# Editing a minibinder against a bacterial phosphate ABC transporter substrate-binding protein

An arginine juts from a loop at one end of this site on the target, a bacterial phosphate ABC transporter substrate-binding protein. Beyond it run a largely hydrophobic helix face, a proline-containing loop and a short strand.

Target: MLKYSIWLIVLLSGTAWAEKLTSTEPANLILVANINDTIAPDELDVQAIIRGDQGNWSNGDPILLVLPGREAEIYEQVSRGAFGESGMMMQKRWLKLVFSGRGNPPRYADSEKEMIDFVLNTPGSAAVIRAQHHQDLTQLLVKAI

Starting binder, 87 residues: SSYYRSMFELIMAFLREVAQDKKLKGNKKKKKKLSEEAEEELEESFERYIRRYPDRPYPNPPPPDMAEFPREVARILRRFLEALASQ

Backbone model:
């Protein structure tokens, strides 16, 4: 009696939980940018930046976007949660933009730490990261996604 | 930051996505080998052109003699995609 009752609870919890957690629940994401205080956060169009529809800041300086590489833990959260499509579609769009002369090539990082370090040290850069880092990044412009 | 280094990284990210695409059924070893061959050829092309212009700022129009680099990249990618399709 108790043996298969426990098995049933684990099976139900495991199957429903695993499918939902792997497919639909992205981390809360933010855009962080190393730009001058002359740009207000509400002027940031995160979708346009991450999709490459906006190549320059409002002051004319180029946007130096950092994307996660396939090895980065945050890769699927950024592609699905911020870009809005699969990692394949994200890479195809950026390749098309750059080779048609319509976008600046992004940089790639293999970890969220590398993305944060790049943005902190590179004026004009931006990245999408998890919101849990917000408190440690007070010198950067931040906008929720 | 170098414009051509960022282009190289973008192309490598795309090759890695194609090599691991589940819709492209086939021998995993052969797909990986083809991707590694394309990556090596691309790296050789990158080294040939980038040594002349190591510190090119963003955004910057390419020098006239660098116009061939995107075409060479396109040829490498085409060969890779054609080899994948012939599996």
């Amino acid at each position: 009696m108790l043996k298969y009752s426990i098995w049933l609870i684990v099976l139900l919890s495991g199957t429903a939980w695993a499918e939902k957690l792997t497919s639909t629940e992205p981390a809360n994401l933010i855009l962080v940018a190393n730009i001058n205080d002359t740009i207000a956060p509400d002027e940031l169009d995160v979708q346009a930046i991450i999709r490459g529809d906006q190549g320059n800041w409002s002051n004319g300086d180029p946007i130096l976007l950092v994307l996660p590489g396939r090895e980065a833990e945050i890769y699927e959260q950024v592609s699905r949660g911020a870009f809005g499509e699969s990692g394949m579609m994200m890479q195809k769009r950026w390749l098309k933009l750059v080779f048609s002369g319509r976008g600046n090539p992004p940089r790639y990082a293999d970890s969220e730490k590398e993305m944060i370090d790049f943005v902190l040290n590179t004026p004009g850069s931006a990245a999408v990261i998890r919101a849990q880092h917000h408190q440690d990044l007070t010198q950067l412009l931040v906008k929720a996604i | 930051s170098s414009y051509y280094r960022s282009m190289f990284e973008l192309i490598m990210a795309f090759l890695r996505e194609v090599a691991q695409d589940k819709k492209l059924k086939g021998n995993k070893k052969k797909k990986k080998k083809l991707s590694e061959e394309a990556e090596e050829e691309l790296e050789e092309s990158f080294e040939r052109y980038i040594r002349r212009y190591p510190d090119r700022p963003y955004p910057n129009p390419p020098p006239p003699d660098m116009a061939e680099f995107p075409r060479e990249v396109a040829r490498i990618l085409r060969r890779f995609l054609e080899a994948l399709a012939s599996q």

The binder lays its first helix along the site, supported by a loop and its third helix. All structures and outcomes here come from computation, and none has been checked in the laboratory. Each design is made from, and compared with, the best design so far. Edited residues are always the binder's.

## Asn60Thr

Asn60, in a binder loop, has no lasting contact with the target. The edit is predicted to be beneficial and is kept. Threonine makes no lasting contact either, so the interface does not explain the gain.

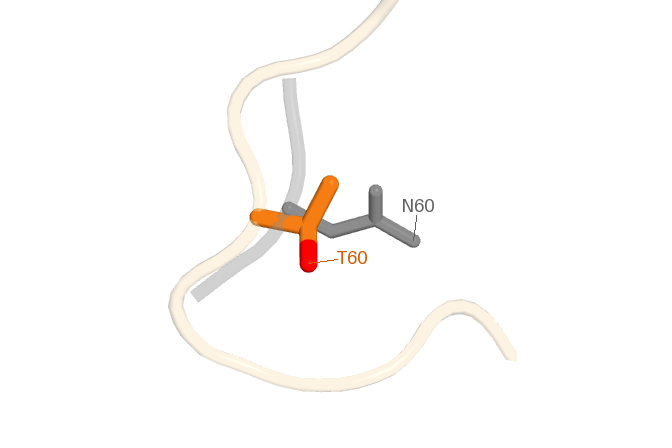
Asn60Thr, old binder overlaid on the new pose, with the old side chain gray and the new orange; target residues, blue in other close-ups, are too distant to draw. Only one of the repeated predictions is pictured each time, with dashes for its possible hydrogen bonds; the text goes by what most predictions agree on, which may be fewer bonds.

## Tyr3Trp/Glu9Asn/Glu17Asp/Arg78Glu

In the first helix, Tyr3 touches target Asn104 and Pro105. Glu9 forms a salt bridge with target Arg107 and a hydrogen bond to the Tyr108 backbone, while Glu17 does likewise with target Arg70 and the Tyr75 side chain. Arg78, in the third helix, meets target Trp7.

The combination is predicted to be strongly deleterious and is dropped. No reliable pose emerges. Shortening both glutamates may leave their partners out of reach.

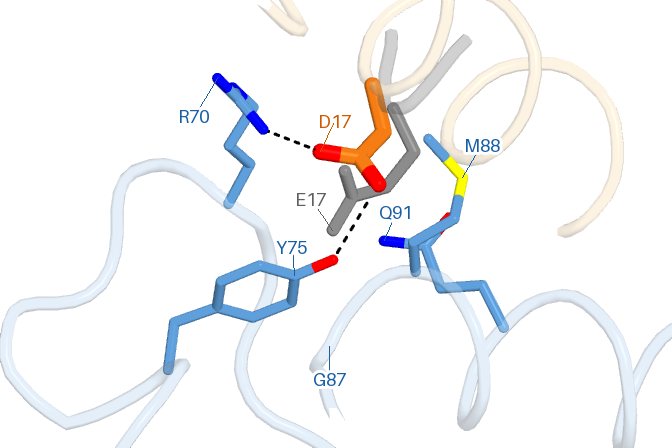
Glu17Asp with target Arg70, Tyr75, Met88 and Gln91.

## Arg5Glu/Glu9Ser/Phe14Tyr/Leu24Pro

Arg5 has no regular partner, and Glu9 holds target Arg107 and Tyr108. Phe14 lies against target Leu95 and Trp17, the latter also touched by loop residue Leu24.

These edits are predicted to be highly deleterious and are discarded. The binder cannot be placed with confidence. Serine's inability to replace Glu9's charge and reach is one possible cause.

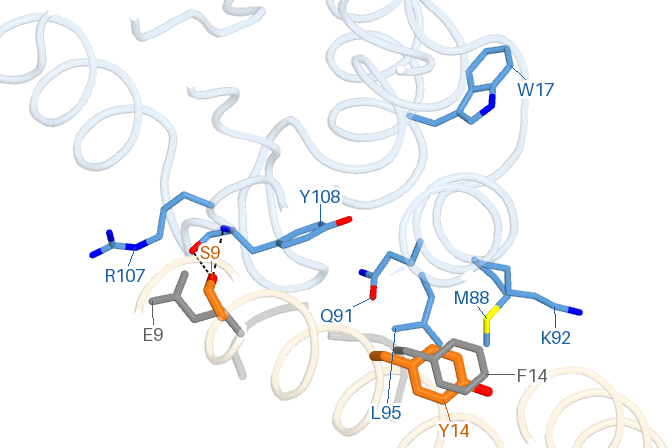
Phe14Tyr and Glu9Ser with target Trp17, Leu95, Arg107 and Tyr108.

## Glu9Tyr/Ile11Pro/Glu82Tyr

Glu9 engages the target's strand, Ile11 rests on target Phe99, and third-helix Glu82 grazes target Trp7.

A strongly deleterious effect is predicted, and the set is dropped. The pose is uncertain. Besides the loss of Glu9, proline lacks a backbone amide hydrogen and may disrupt the main binding helix.

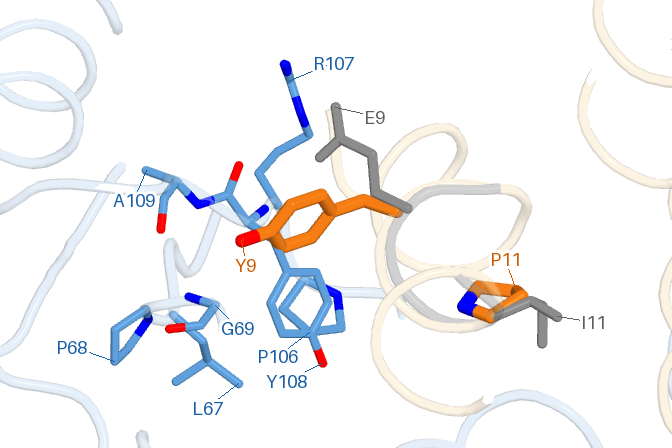
Glu9Tyr and Ile11Pro overlaid on the earlier pose, near target Pro106, Arg107 and Tyr108.

## Phe14Tyr/Gly26Ala/Val73Met/Ala74Glu

Phe14 touches target Trp17 and Leu95, while Gly26 sits unpartnered in a loop. In the third helix, Val73 meets target Phe99 and Ala74 brushes target Leu8.

This set is predicted to be beneficial and carries forward. Tyr14 lies along target Gln91, Lys92 and Leu95, a mixed surface that plausibly suits a ring with a polar tip. Met73 and Glu74 both touch target Phe99. No edit can be credited alone, and the gain comes despite binder Glu9 losing its salt bridge and backbone hydrogen bond.

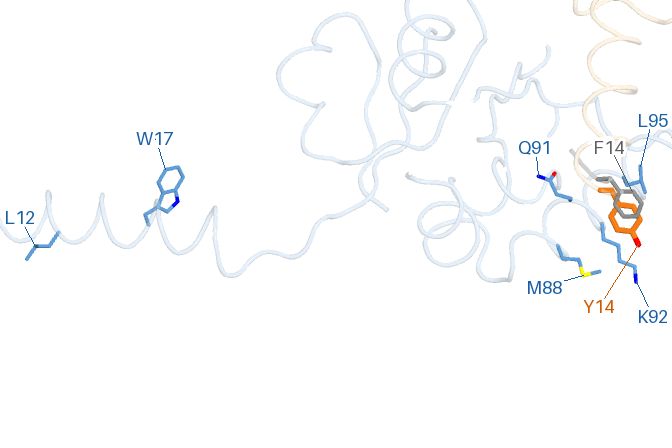
Phe14Tyr with target Trp17, Gln91, Lys92 and Leu95.

## Ile11Thr

Ile11 sits against target Leu95 and Phe99. The edit is predicted to be beneficial and is retained. Threonine only skims these residues, but binder Glu9 regains target Arg107 and binder Leu10 reaches target Pro106. A smaller side chain may let the helix settle better.

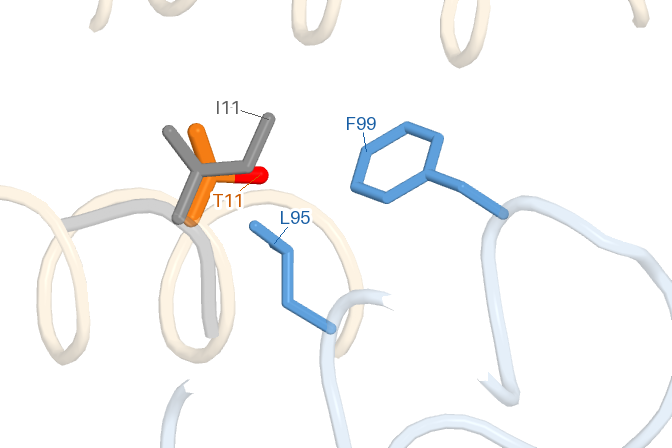
Ile11Thr with target Leu95 and Phe99.

## Tyr3Phe/Glu9Lys/Glu17Ala/Glu74Arg

Tyr3 touches target Pro105, Glu9 and Glu17 pair with the target's Arg107 and Arg70, and Glu74 leans on target Phe99.

Together the edits are predicted to be severely deleterious and are rejected. No dependable pose is found. Lysine would bring a like charge toward target Arg107, and alanine cannot supply Glu17's polar bonds; both may contribute.

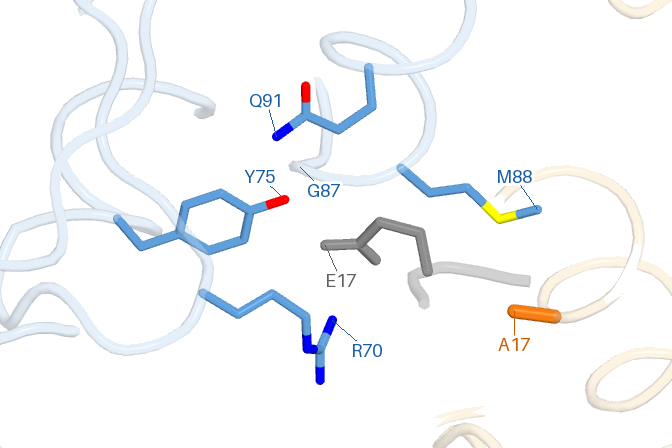
Glu17Ala overlaid on the earlier pose, with target Arg70, Tyr75 and Met88.

## Met7Leu/Glu9Leu/Glu17Val/Tyr58Gly

Met7 covers target Val98 and Phe99, and both glutamates hold their arginines. Loop residue Tyr58 touches target Leu64, Asn104 and Pro105, hydrogen bonding to the proline's backbone.

The prediction is strongly deleterious, so none is kept. The binder's position is unresolved, perhaps because the salt bridges and the loop's aromatic support vanish together.

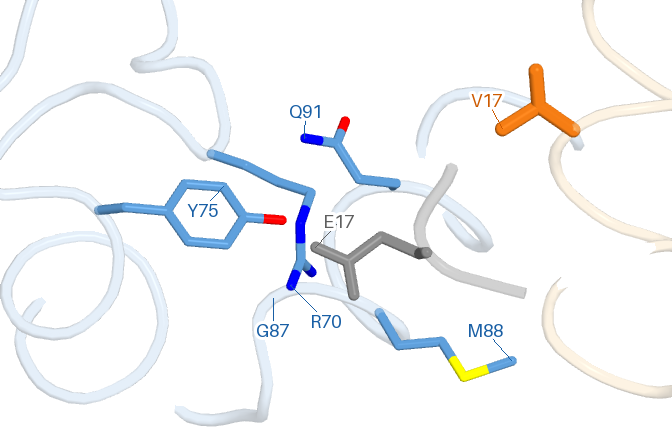
Glu17Val overlaid on the earlier pose, with target Arg70, Tyr75 and Met88.

## Glu9Asp/Ala13Glu/Glu17Asp/Pro59Glu

The glutamates pair with the target's arginines as before. Ala13 faces target Gln91 and Tyr108, and loop residue Pro59 meets target Pro62 and Leu64.

This combination is predicted to be highly deleterious and is set aside. Asp9 has no stable contact, and Glu59 only grazes target Leu64. Glu13 and Asp17 both pair with target Arg70, but Asp17 trades the Tyr75 hydrogen bond for one to Gln91 and loses contact with Met88. Charge pairing apparently cannot replace reach and close fit.

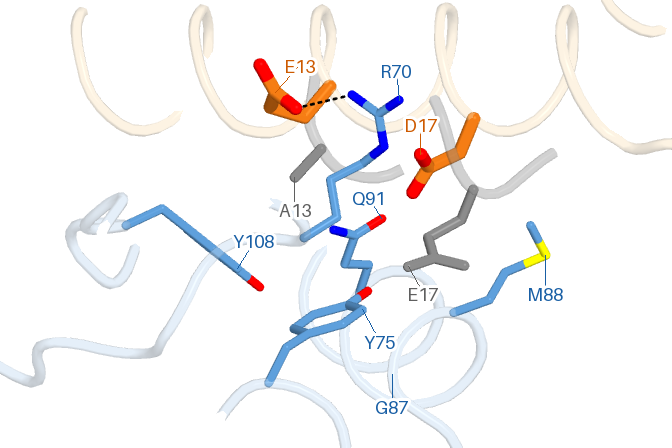
Glu17Asp and Ala13Glu with target Arg70, Tyr75, Gln91 and Tyr108.

## Leu77Val

Leu77 extends from the third helix to target Leu95. Shortening it is predicted to be strongly deleterious, and leucine stays. Valine touches target Phe99 instead. Binder Gln20 gains a hydrogen bond to target Arg70, but binder Glu9, Leu10 and Ala13 lose contacts along target residues 106–108. Leucine may help position the first helix, and valine is also a poorer helix former.

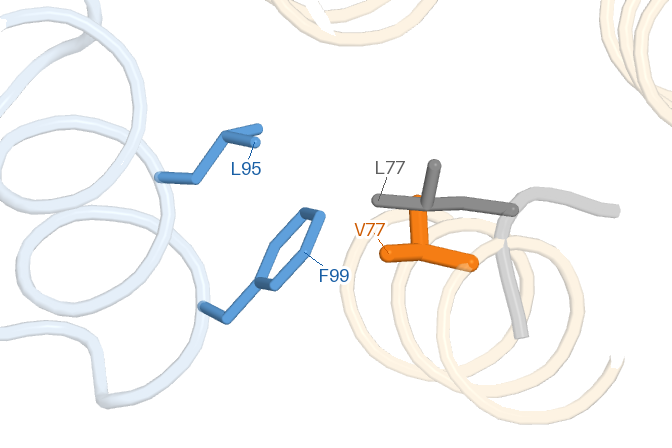
Leu77Val with target Leu95 and Phe99.

## Ser2Met/Tyr3Trp/Met7Leu/Ala13Ile

Ser2 has no fixed partner. Tyr3 touches target Pro105, Met7 covers target Val98 and Phe99, and Ala13 faces target Gln91 and Tyr108.

The edits are predicted to be beneficial and are adopted. The pose shifts: Met2 brushes target Arg107, Trp3 hydrogen bonds to target Asn104, and both Trp3 and Leu7 touch target Val98 and Pro105. Ile13 spans target Arg70, Tyr75, Gln91 and Tyr108.

Fuller nonpolar coverage may outweigh the loss of binder Glu9's salt bridge and the approach of binder Glu17 to like-charged target Glu76. Individual contributions remain unknown, though Tyr3Trp and Met7Leu are evidently tolerable despite their earlier company.

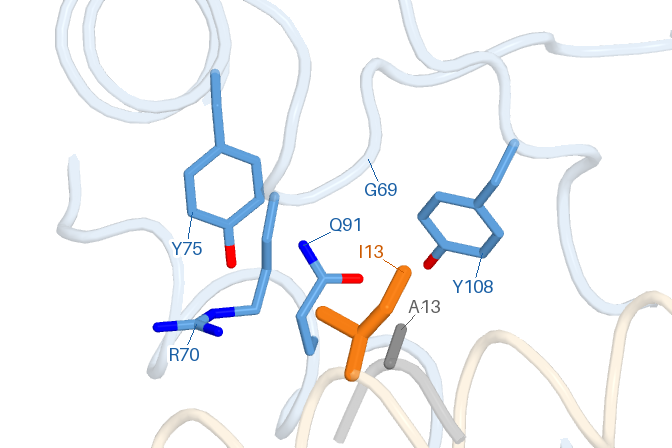
Ala13Ile with target Arg70, Tyr75, Gln91 and Tyr108.

## Gln20Asp/Pro62Leu/Pro70Ala

Gln20 hydrogen bonds to target Arg70. The binder's Pro62 has no steady partner, and its Pro70 skims target Phe99.

A beneficial effect is predicted, and all are kept. Asp20 forms a salt bridge with target Arg70, while Leu62 and Ala70 make no new contacts. The added charge pair is a plausible reason, although removing the prolines could also matter.

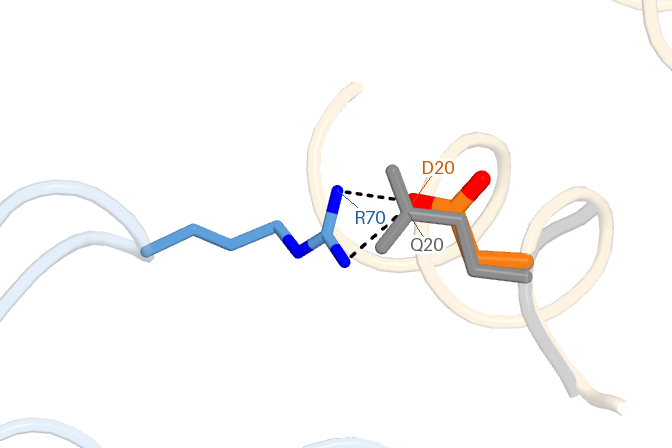
Gln20Asp with target Arg70.

## Met73Leu

Met73 rests on target Phe99. The swap is predicted to be neutral, so methionine remains. Leucine meets the same ring, suggesting that either hydrophobic side chain serves.

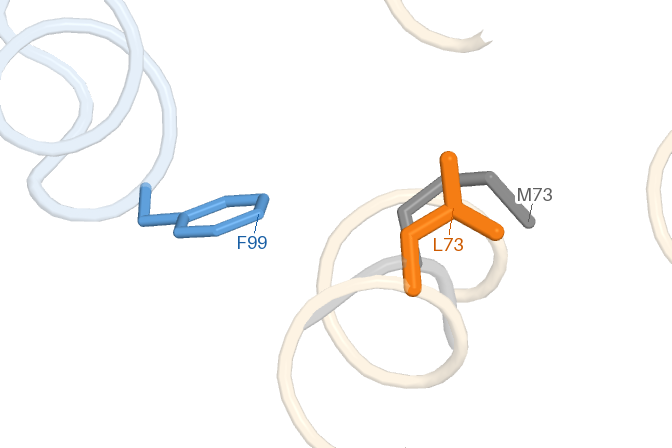
Met73Leu with target Phe99.

## Glu74Asp

Glu74 also borders target Phe99. This edit is predicted to be neutral and is not adopted. Aspartate keeps the contact, so the acid's length seems to matter little here.

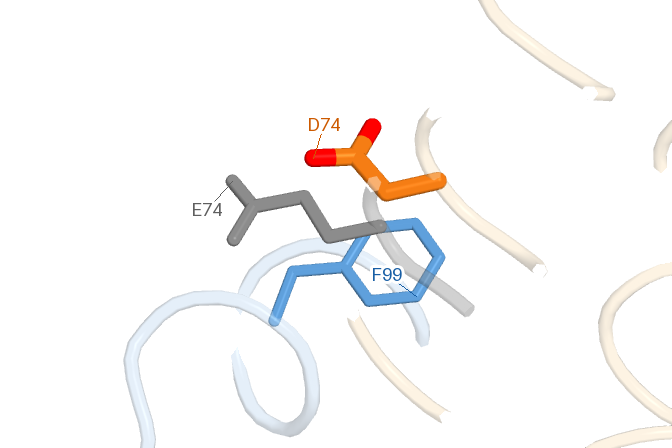
Glu74Asp with target Phe99.

## Ser6Lys/Thr11Gln/Asp21Asn/Tyr58Glu

Ser6 and Tyr58 hydrogen bond to the backbone of target Pro106 and Pro105, respectively. Thr11 skims target Leu95 and Phe99, and Asp21 touches target Met88.

The set is predicted to be severely deleterious and is abandoned. No trustworthy pose results. Lysine may crowd the target's proline loop, and glutamate would put a charge beside target Leu64, where a ring sat.

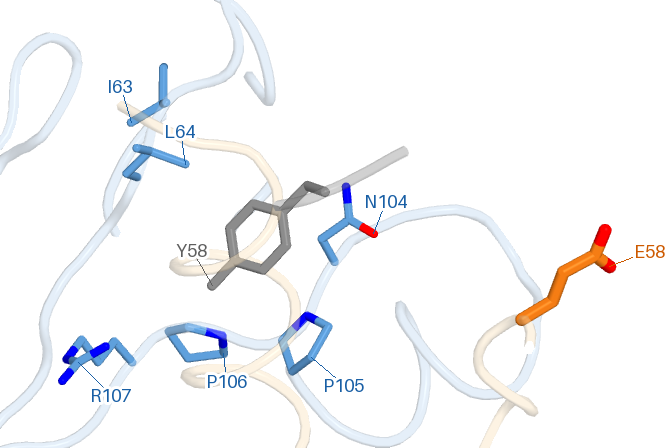
Tyr58Glu overlaid on the earlier pose, with target Leu64, Asn104 and Pro105.

## Thr11Asn/Tyr14Arg/Glu74Tyr

Thr11 and Glu74 lie by target Phe99, and Tyr14 covers target Met88, Gln91, Lys92 and Leu95.

These changes are predicted to be strongly deleterious and are not kept. The pose is again unreliable. Arginine may be a poor substitute because it removes the ring and brings positive charge near target Lys92.

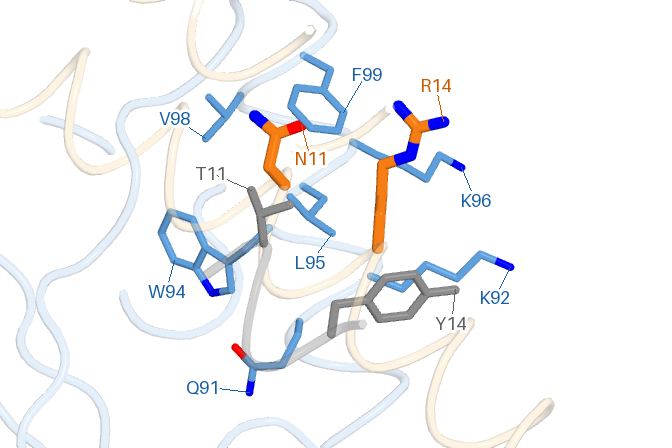
Tyr14Arg and Thr11Asn overlaid on the earlier pose, with target Lys92, Leu95 and Phe99.

## Tyr58His

Tyr58 touches target Leu64 and Asn104 and hydrogen bonds to the Pro105 backbone. Histidine is predicted to be neutral, and tyrosine stays. His58 keeps the side-chain contacts without that bond, suggesting that the ring matters more.

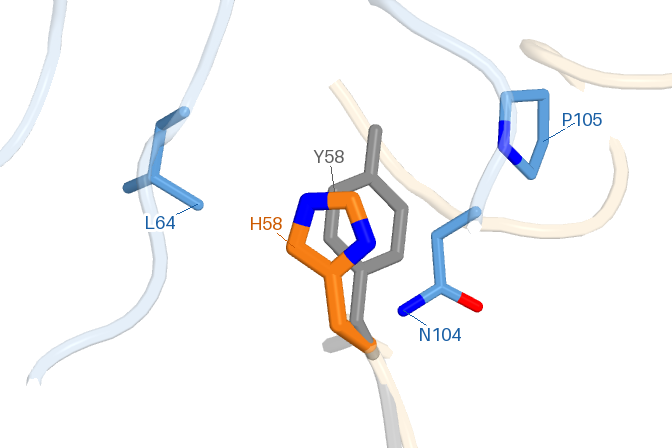
Tyr58His, old binder overlaid on the new pose, with target Leu64, Asn104 and Pro105.

## The best design and what the target wants

The best design overall is the one completed by Gln20Asp/Pro62Leu/Pro70Ala. It is predicted to be far better than the start, with a confidently modelled interface.

Final binder: SMWYRSLFELTMIYLREVADDKKLKANKKKKKKLSEEAEEELEESFERYIRRYPDRPYPTPLPPDMAEFAREMERILRRFLEALASQ

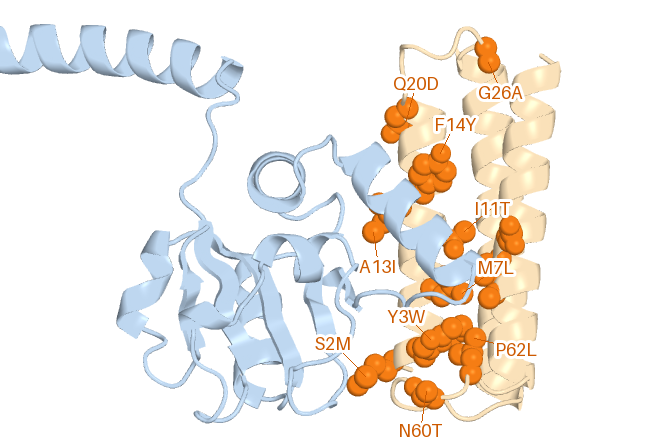
The final complex, target pale blue and binder pale orange, with side chains that differ from the start as orange spheres.

The predictions favor a first helix with a nonpolar middle: binder Leu7 and Leu10 against the target's helix, Ile13 by target Tyr75 and Tyr108, and Tyr14 over target Lys92 and Leu95. At one end, binder Glu17 and Asp20 offer acids to target Arg70. At the other, binder Trp3, a small Ser6 and a ring at position 58 fit around the target's proline loop. Many of these preferences rest on combined edits.

Single edits favor threonine over isoleucine at binder position 11 and leucine over valine at 77. Beside target Phe99, they allow methionine or leucine at 73 and either acid at 74.

The predictions argue against replacing binder Glu9 or Glu17. Every design that did so fared much worse, though always alongside other edits, and Glu9's salt bridge itself appears dispensable. They also caution against a mid-helix proline, a charged residue at 13, and losing the rings at 14 or 58.